Designing a minibinder for General stress protein 14

Our target is General stress protein 14, from Bacilli: MKTLVLLFHPSIKQSRVNKAFIQKLEEQKNSDITIRDEYAIYPDGKIDVKAEQQLMEKHDKVIFQFPMYWYSSPSLLKEWEDQVLEYGWAYGSKGNALKGKQLTLAVTTGAVAENYLKTGQFGHTIDEMLSPFESTSKLIGTDYTTPFITHGVAQHLSDSELQSRSEEFVSFVNKGE

We start from this 63-residue minibinder: VPEIDYPQHPYLSDIDISPEELEEAQRIAEERGQHSPRALLRYVVEVIDANVAAGRSPADRRR

Predicted complex (target, then binder):
């Protein structure tokens, strides 16, 4: 299975958690996994639509990896969707390029898991906050699978916790579902 | 200058920064009249990069 990891972190070099995840994944040296640092490639937000579409077409599974900003994604992911997911390619009666591919998310949150209970500080579950991605998946005909969520990154995960979670991230990426 | 709460600040979640570095970035942002979350992230990155260039270890920055 060919897997495309689209990383949307605006400052990955200064990241602790998402950087560790990517480093652990790179250590596997799996030729079926492509990691694409979208903020490094498009620092001005000017996306090469055909290049992104060709990458999507070559892979069976796509993972959007990002820190949660404003209970959603960083802004470049929305810009990517707005430009790359064209009518007649991704959706519409002739838009079949992505049908049957897998789509999922790998998301980090600063706040702890308890804040994302329905009764928590934010008033919504993490699944509710991420539901626009599931709706987008339905429109473009991808199979949306359970996201990989890492909460509480602002609470300073220990080095051993980060190592363990990074191993789980690699297993998640390699999962054929 | 009030401290910024990490968990609720856009662009600061998942950044390897010490309390001292965050306070310095907040001071720079205030001096320049730049209060947006995006501006603060730029100064956070600048402060971290300056400390790395000066040879301060990541472990020392986290204490």
């Amino acid at each position: 299975m060919k897997t495309l990891v689209l990383l949307f972190h605006p400052s990955i070099k200064q990241s602790r958690v998402n950087k560790a995840f990517i480093q652990k994944l790179e250590e596997q040296k799996n030729s079926d996994i492509t990691i694409r640092d979208e903020y490094a490639i498009y620092p001005d937000g000017k996306i090469d639509v055909k290049a992104e579409q060709q990458l999507m077409e070559k892979h069976d599974k796509v993972i959007f990896q990002f820190p949660m900003y404003w209970y959603s994604s960083p802004s470049l992911l929305k810009e990517w969707e707005d430009q790359v997911l064209e009518y007649g390619w991704a959706y519409g009666s002739k838009g079949n390029a992505l049908k049957g591919k897998q789509l999922t998310l790998a998301v980090t949150t600063g706040a702890v898991a308890e804040n994302y209970l329905k009764t928590g500080q934010f008033g919504h579950t993490i699944d509710e906050m991420l539901s626009p991605f599931e709706s987008t998946s339905k429109l473009i005909g991808t199979d949306y699978t359970t996201p990989f969520i890492t909460h509480g990154v602002a609470q300073h995960l220990s080095d051993s916790e980060l190592q363990s979670r990074s191993e789980e991230f690699v297993s998640f990426v390699n999962k054929g579902e | 200058v009030p401290e910024i709460d990490y968990p609720q600040h856009p662009y600061l979640s998942d950044i390897d920064i010490s309390p001292e570095e965050l306070e310095e970035a907040q001071r720079i942002a205030e001096e320049r009249g730049q209060h947006s979350p995006r501006a603060l992230l730029r100064y956070v990155v600048e402060v971290i990069d300056a400390n790395v260039a000066a040879g301060r270890s990541p472990a020392d920055r986290r204490r």

All the structures here are computed, and every effect on binding is an estimate drawn from them, untested by experiment.

1. Given the binder edits Y6M and L41H, the model would expect improved binding. On the binder's second helix, L41 rests against target P10; histidine instead hydrogen-bonds to target S11 and lies against Y69. Loop position 6 merely trades a faint touch on target A154 for one on A111. Elsewhere, binder S13 gains a backbone hydrogen bond to target Y69, while binder R38 loses its bond to target S75. Histidine plausibly suits this polar and aromatic patch, but we cannot separate the edits. Both enter the current lead.

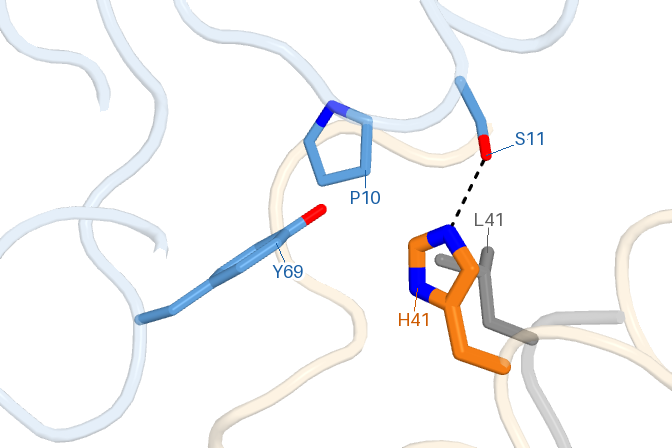
L41H beside target P10, S11 and Y69, with the old side chain gray, the new one orange and target residues blue. In every panel, a dashed line is a polar contact in that particular model; a bond that most other predictions lack is treated as absent in the text.

2. Per the model, V1S with H41W probably lowers affinity. Binder loop position 1 makes no lasting contact either way. Tryptophan keeps the hydrogen bond to target S11, but leans on P10 and S11 instead of Y69. Perhaps the larger ring fits less well, and we keep the current lead.

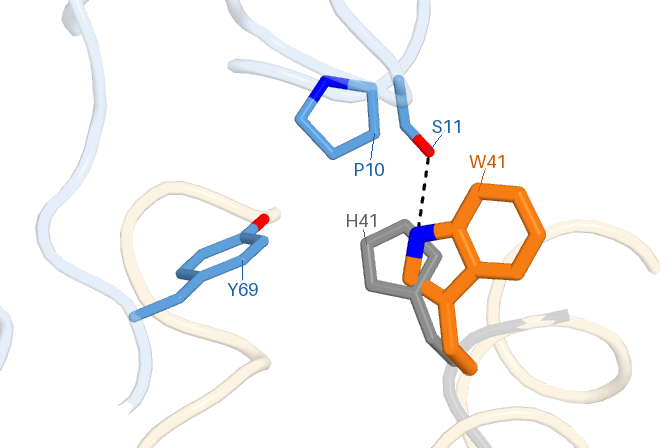
H41W with target P10, S11 and Y69.

3. P7V on the binder: predicted binding up versus the current lead. In that lead, the loop proline sits against target F122, whereas valine reaches both F122 and Q121. The wider contact may help, as may freeing the backbone from proline's ring. We carry V7 forward.

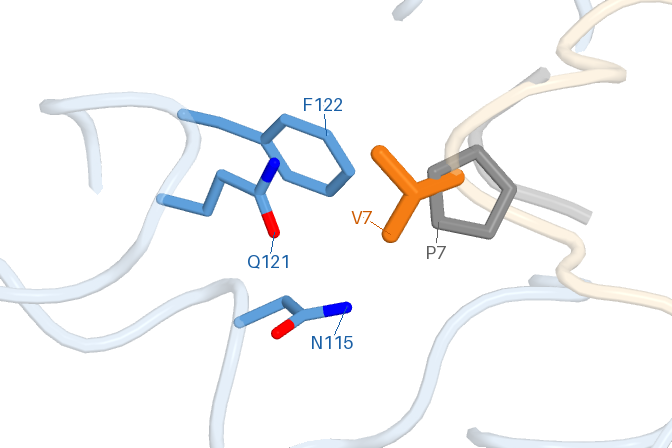
P7V near target N115, Q121 and F122.

4. My guess from the model is that D14F with V45A greatly weakens binding. Binder D14, in a loop, hydrogen-bonds to target H9, S15 and N18, and to the backbone of R16, V17 and N18. Binder V45, on the second helix, touches target Q14. This candidate cannot be placed reliably, so we have no new contacts to trust. Losing the aspartate's network is a likely cause, though V45A may contribute.

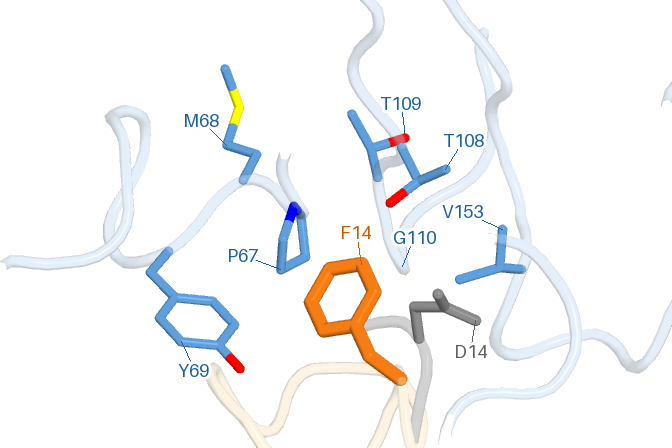
D14F among target residues including P67, M68, Y69 and V153.

5. Next is mutant I15K; predicted target binding is sharply diminished. The loop isoleucine rests against target Q14, while lysine hydrogen-bonds to S11 and Y69 instead. Meanwhile binder M6 loses target G110, and binder V7 loses target Q121 and F122. The new bonds apparently cannot repay the packing lost along the loop.

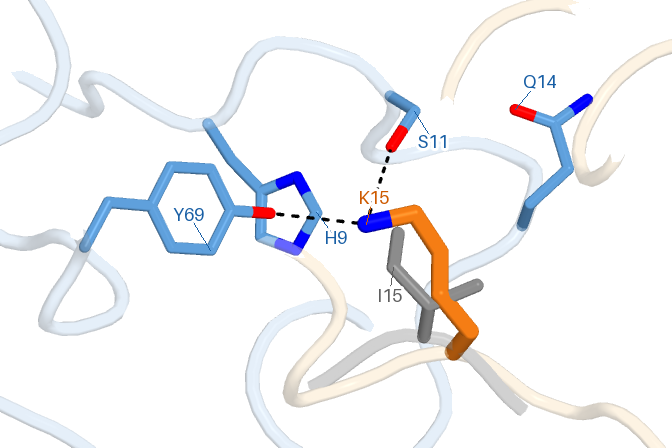
I15K with target H9, S11, Q14 and Y69.

6. Given I15L and P37T, the model would expect diminished binding. Leucine still meets target Q14, and threonine, on the second helix, still meets target W70. Binder S13 adds a hydrogen bond to the backbone of target M68, but binder M6 and V7 both lose contacts. Even similar side chains may change how the loop sits, although either edit could be responsible.

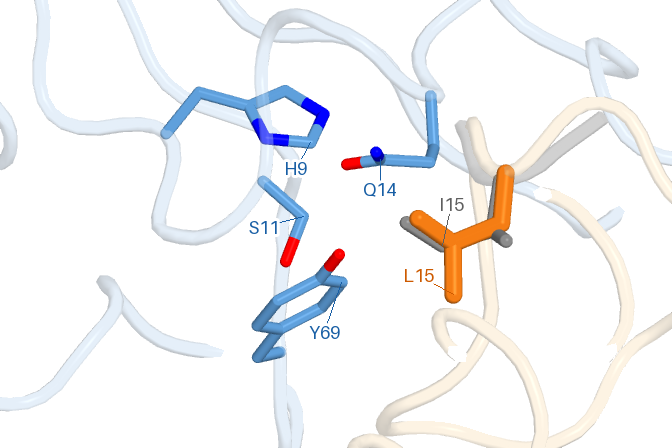
I15L alongside target H9, S11, Q14 and Y69.

7. Per the model, D16H with V45E probably lowers affinity by a wide margin. At loop position 16, histidine preserves the backbone-to-backbone hydrogen bond with target Q14 and the contact with R16, but removes a negative charge beside that arginine. At position 45, glutamate exchanges valine's contact with target Q14 for a hydrogen bond to S11. The cost could lie in the charge, the packing or both.

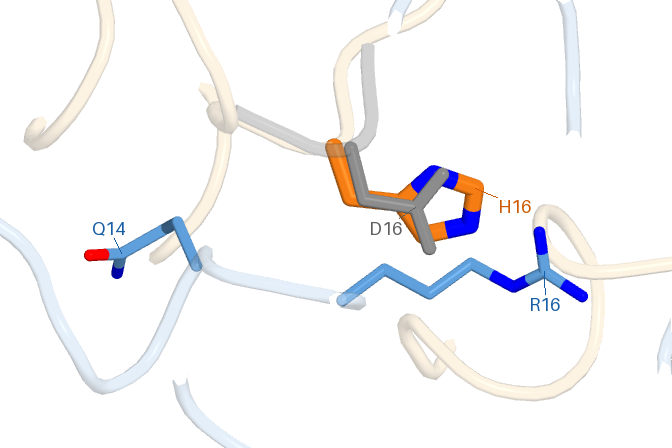
D16H next to target Q14 and R16.

8. S13L on the binder: predicted binding far down versus the current lead. This loop serine hydrogen-bonds to the backbone of target T108 and G110, and through its own backbone to Y69. Leucine gives up those bonds and presses against target P67, M68, T109, G110 and V153, while contacts at binder M6 and V7 rearrange. I infer that a small hydroxyl serves this site better than hydrophobic bulk.

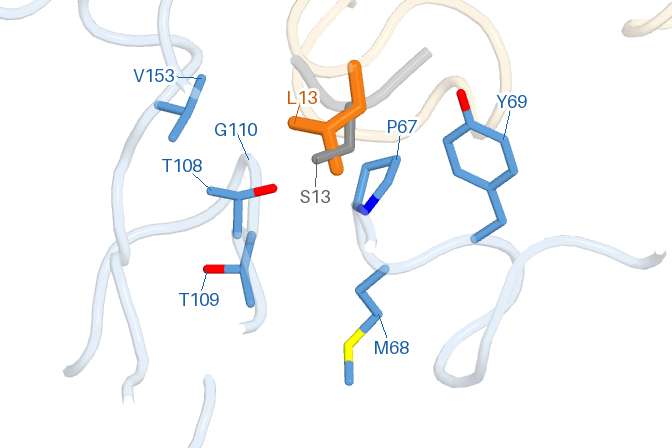
S13L among target residues including Y69, T108, G110 and V153.

9. My guess from the model is that R62P leaves binding about unchanged. Binder R62, in the terminal loop, lies near another positive charge, target R16. Proline removes that pairing and makes no stable contact of its own. Any repulsion seems to cost little, and the current lead retains R62.

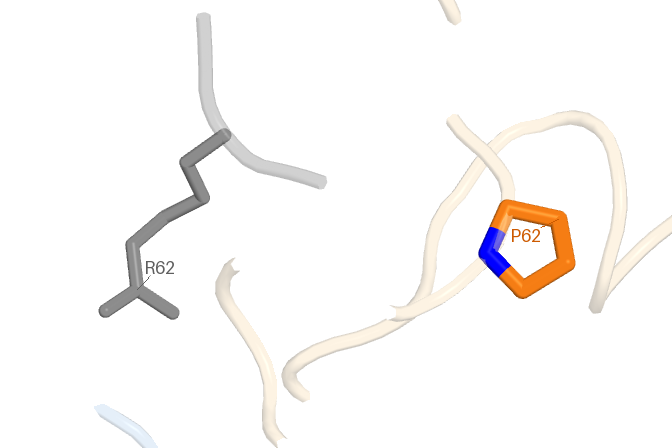
R62P, with the old binder laid onto the new pose and no target residue near enough to draw.

10. Now mutant M6Q with R62W; predicted target binding is diminished. Methionine touches target G110 and A154, whereas the more polar glutamine keeps only G110. Tryptophan lies against target H156 and hydrogen-bonds to it. However, binder V7 loses target Q121 and binder Y11 loses target W70, so losses along the loop may outweigh the new contact at the tail.

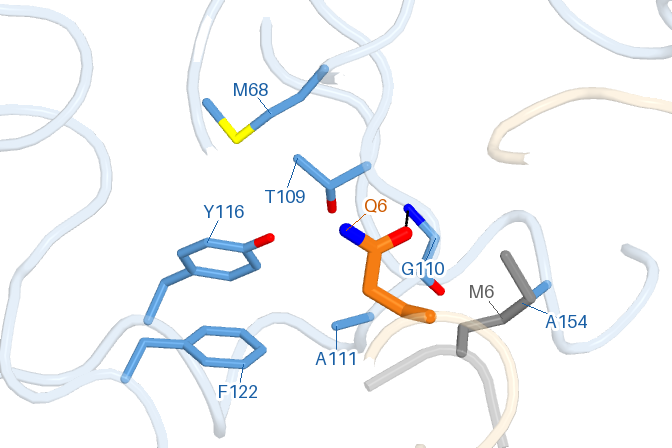
M6Q near target residues including G110, A111, F122 and A154.

11. Given the loop edits Y11I and I15S, the model would expect greatly diminished binding. Isoleucine at position 11 keeps tyrosine's contact with target W70 and adds packing and a backbone hydrogen bond to Y69. Serine at position 15 only grazes target Q14, and binder M6 and V7 again lose contacts. That echoes the earlier replacements of binder I15, though Y11I may share the blame.

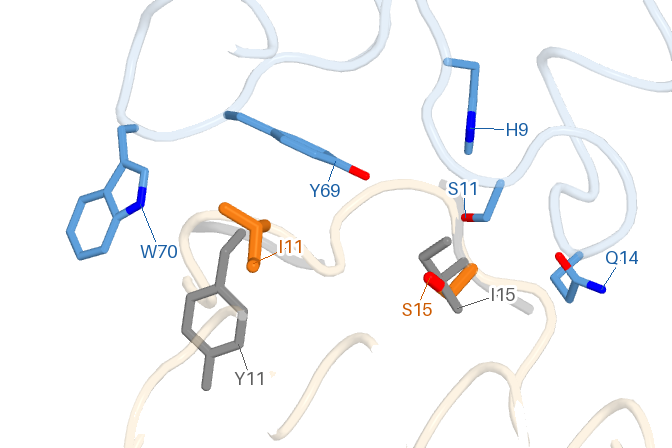
Y11I and I15S with target H9, S11, Q14, Y69 and W70.

12. Per the model, V7R with H41L probably lowers affinity severely. Arginine leaves target Q121 and F122 for A154. Leucine returns to target P10, giving up histidine's hydrogen bond to S11 and contact with Y69. Binder M6 also loses its packing, and the binder's own P10 loses its backbone bond with target W70. Two regions are disturbed together, so we cannot apportion the damage.

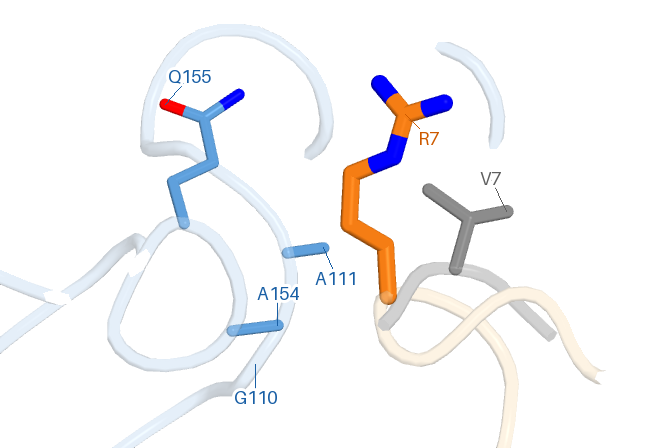
V7R near target G110, A111, A154 and Q155, with the old binder laid onto the new pose.

13. I15N on the binder: predicted binding steeply down versus the current lead. Asparagine swaps isoleucine's contact with target Q14 for a hydrogen bond to S11. Binder H41 picks up target P10, but binder S13 loses its hold on target Y69 and G110. As with lysine, a polar residue finds a partner while other contacts fail, suggesting that isoleucine helps shape the loop.

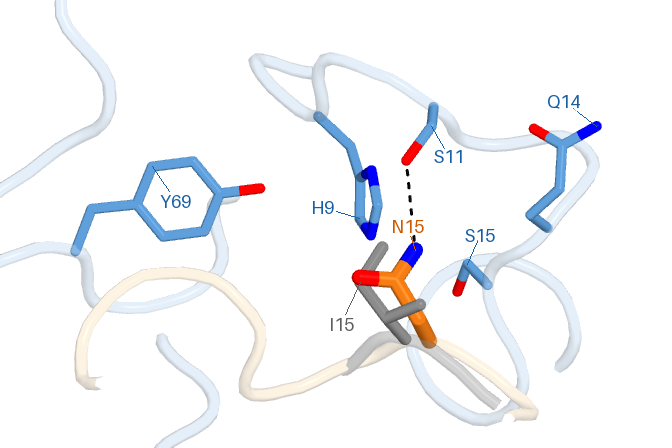
I15N with target H9, S11, Q14, S15 and Y69.

14. My guess from the model is that V7A with R38E weakens binding. Alanine trades valine's packing against target Q121 and F122 for a backbone-to-backbone hydrogen bond with A111. On the second helix, arginine only brushes target S75, and glutamate finds no consistent partner. Either the changed loop contacts or the charge reversal could matter, and neither edit is kept from this candidate.

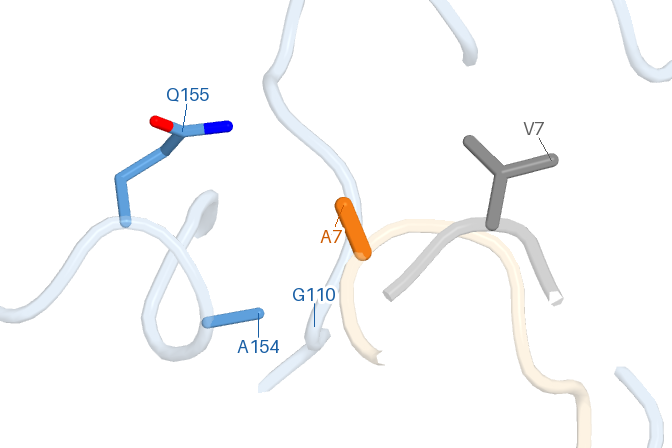
V7A near target G110, A154 and Q155, with the old binder superimposed on the new pose.

15. Take mutant D14L; predicted target binding is drastically diminished. The model finds no dependable bound arrangement, and this time the edit stands alone. Leucine branches much as aspartate does, but its side chain cannot accept hydrogen bonds. That points to the carboxylate, held by target H9 and S15 through N18, as an anchor for the whole binder.

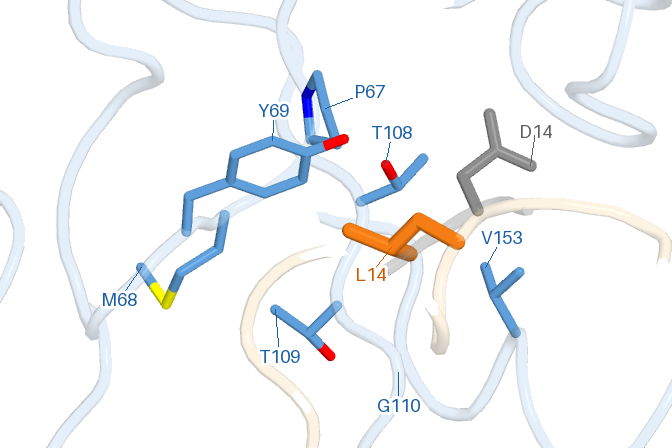
D14L among target residues including M68, Y69, T108 and V153.

16. Given V7A and I17V, the model would expect improved binding. Here alanine stays against target F122, though it lets go of Q121. At binder loop position 17, isoleucine has no regular partner, and valine just brushes target Q155. Binder M6 also loses target A154. These contacts do not explain the gain, and neither edit can claim it alone. The pair joins M6 and H41 in the current lead.

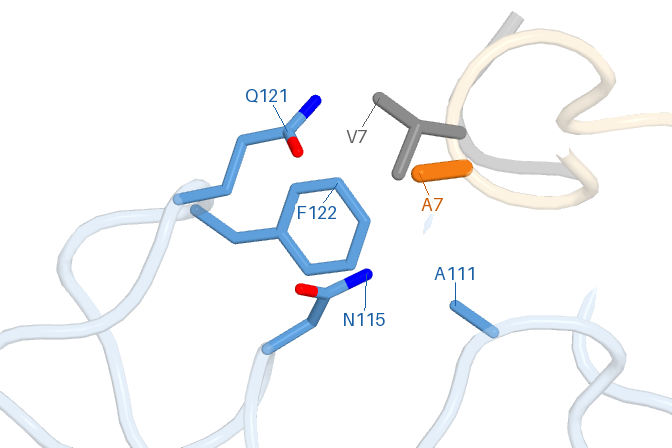
V7A with target A111, N115, Q121 and F122.

17. Per the model, Y11V with D14H probably lowers affinity a great deal. Valine touches target W70 as well as Y69, the tyrosine's partner in the current lead. Histidine abandons the aspartate's network for target P67, M68, Y69, T108 and T109, bonding to the M68 backbone. The binder shifts: its Q8 gains a hydrogen bond to target Q121, while its M6, A7 and S13 lose contacts. I suspect the missing anchor, without excluding Y11V.

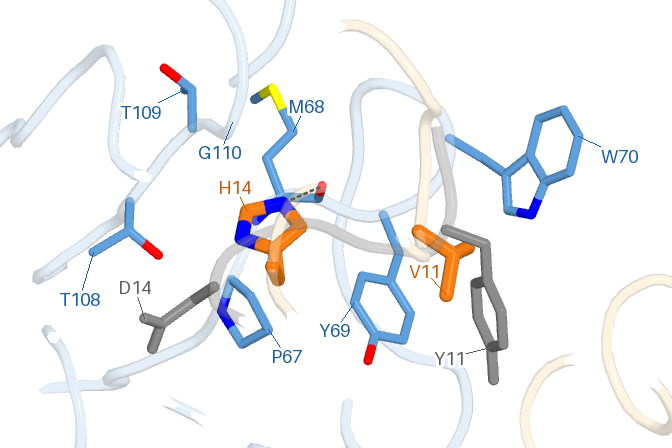
D14H and Y11V near target residues including P67, M68, Y69 and W70.

18. D16E and H41R on the binder: predicted binding down versus the current lead. Glutamate retains aspartate's charge and its contacts with target Q14 and R16. Arginine stays against target Y69 but lacks histidine's bond to S11. Binder I15 gains target S11, and binder Y11 loses target Y69. The missing hydrogen bond is a plausible cause, although the longer acid may also fit less well.

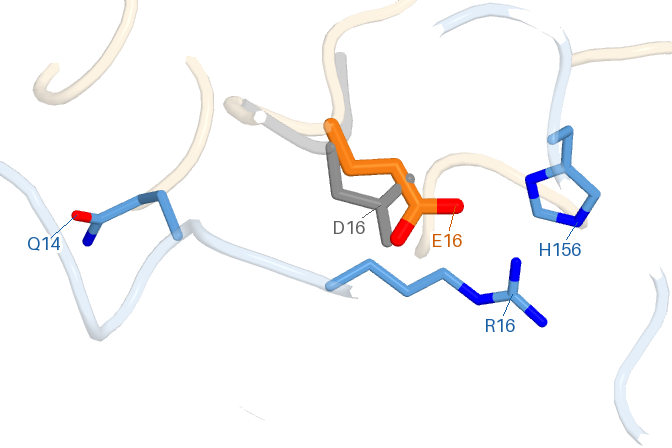
D16E beside target Q14, R16 and H156.

19. My guess from the model is that A7S leaves binding essentially unchanged. Serine keeps alanine's contact with target F122 and adds a hydrogen bond to Q121, while binder M6 regains target A154. The new bond may only repay the cost of taking a hydroxyl away from water. We stay with A7.

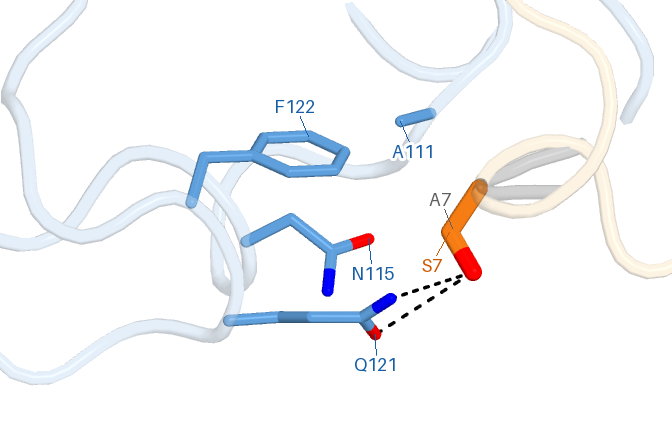
A7S with target A111, N115, Q121 and F122.

The best design overall is candidate 16, which is predicted to bind far better than the start and has a confidently modelled interface. It differs from the start by Y6M, P7A, I17V and L41H: VPEIDMAQHPYLSDIDVSPEELEEAQRIAEERGQHSPRALHRYVVEVIDANVAAGRSPADRRR

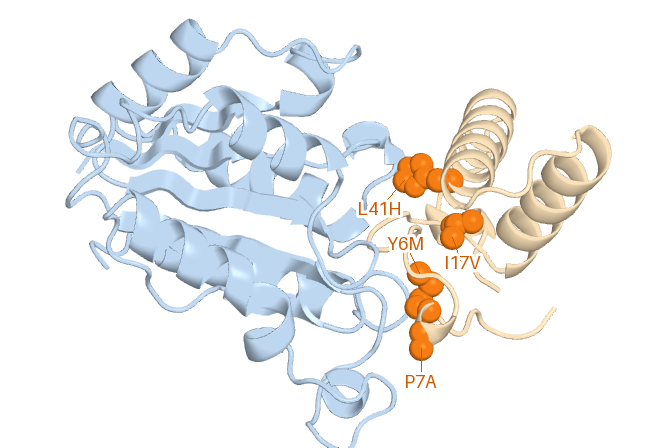
The whole final complex, with the target pale blue, the binder pale orange and side chains that differ from the start as orange spheres.

So what does this target want? Above all, the predictions favor a binder loop whose small polar side chains bond to the target's backbone. Binder D14 engages target H9 and S15 through N18, while binder S13 engages target Y69, T108 and G110. Next to them, isoleucine is preferred at binder position 15, perhaps for loop shape, since it has no steady target contact in the final complex. Binder P10 and D16 add backbone bonds to target W70 and Q14, and binder Y11 rests on target Y69.

On the binder's second helix, the favored designs have histidine at position 41, bridging target S11 and Y69, although it is only ever changed alongside another edit. They retain binder P37 against target W70, and binder V45, I48 and D49 around target Q14. Binder M6 meets target G110, and a small residue, alanine or serine, suits binder position 7 beside target F122.

The predictions argue against bulky or hydrophobic replacements at binder positions 13 and 14, and against polar ones at 15, and they show no gain from removing the charge at 62. They also discourage accepting a new hydrogen bond when it costs the loop its existing contacts.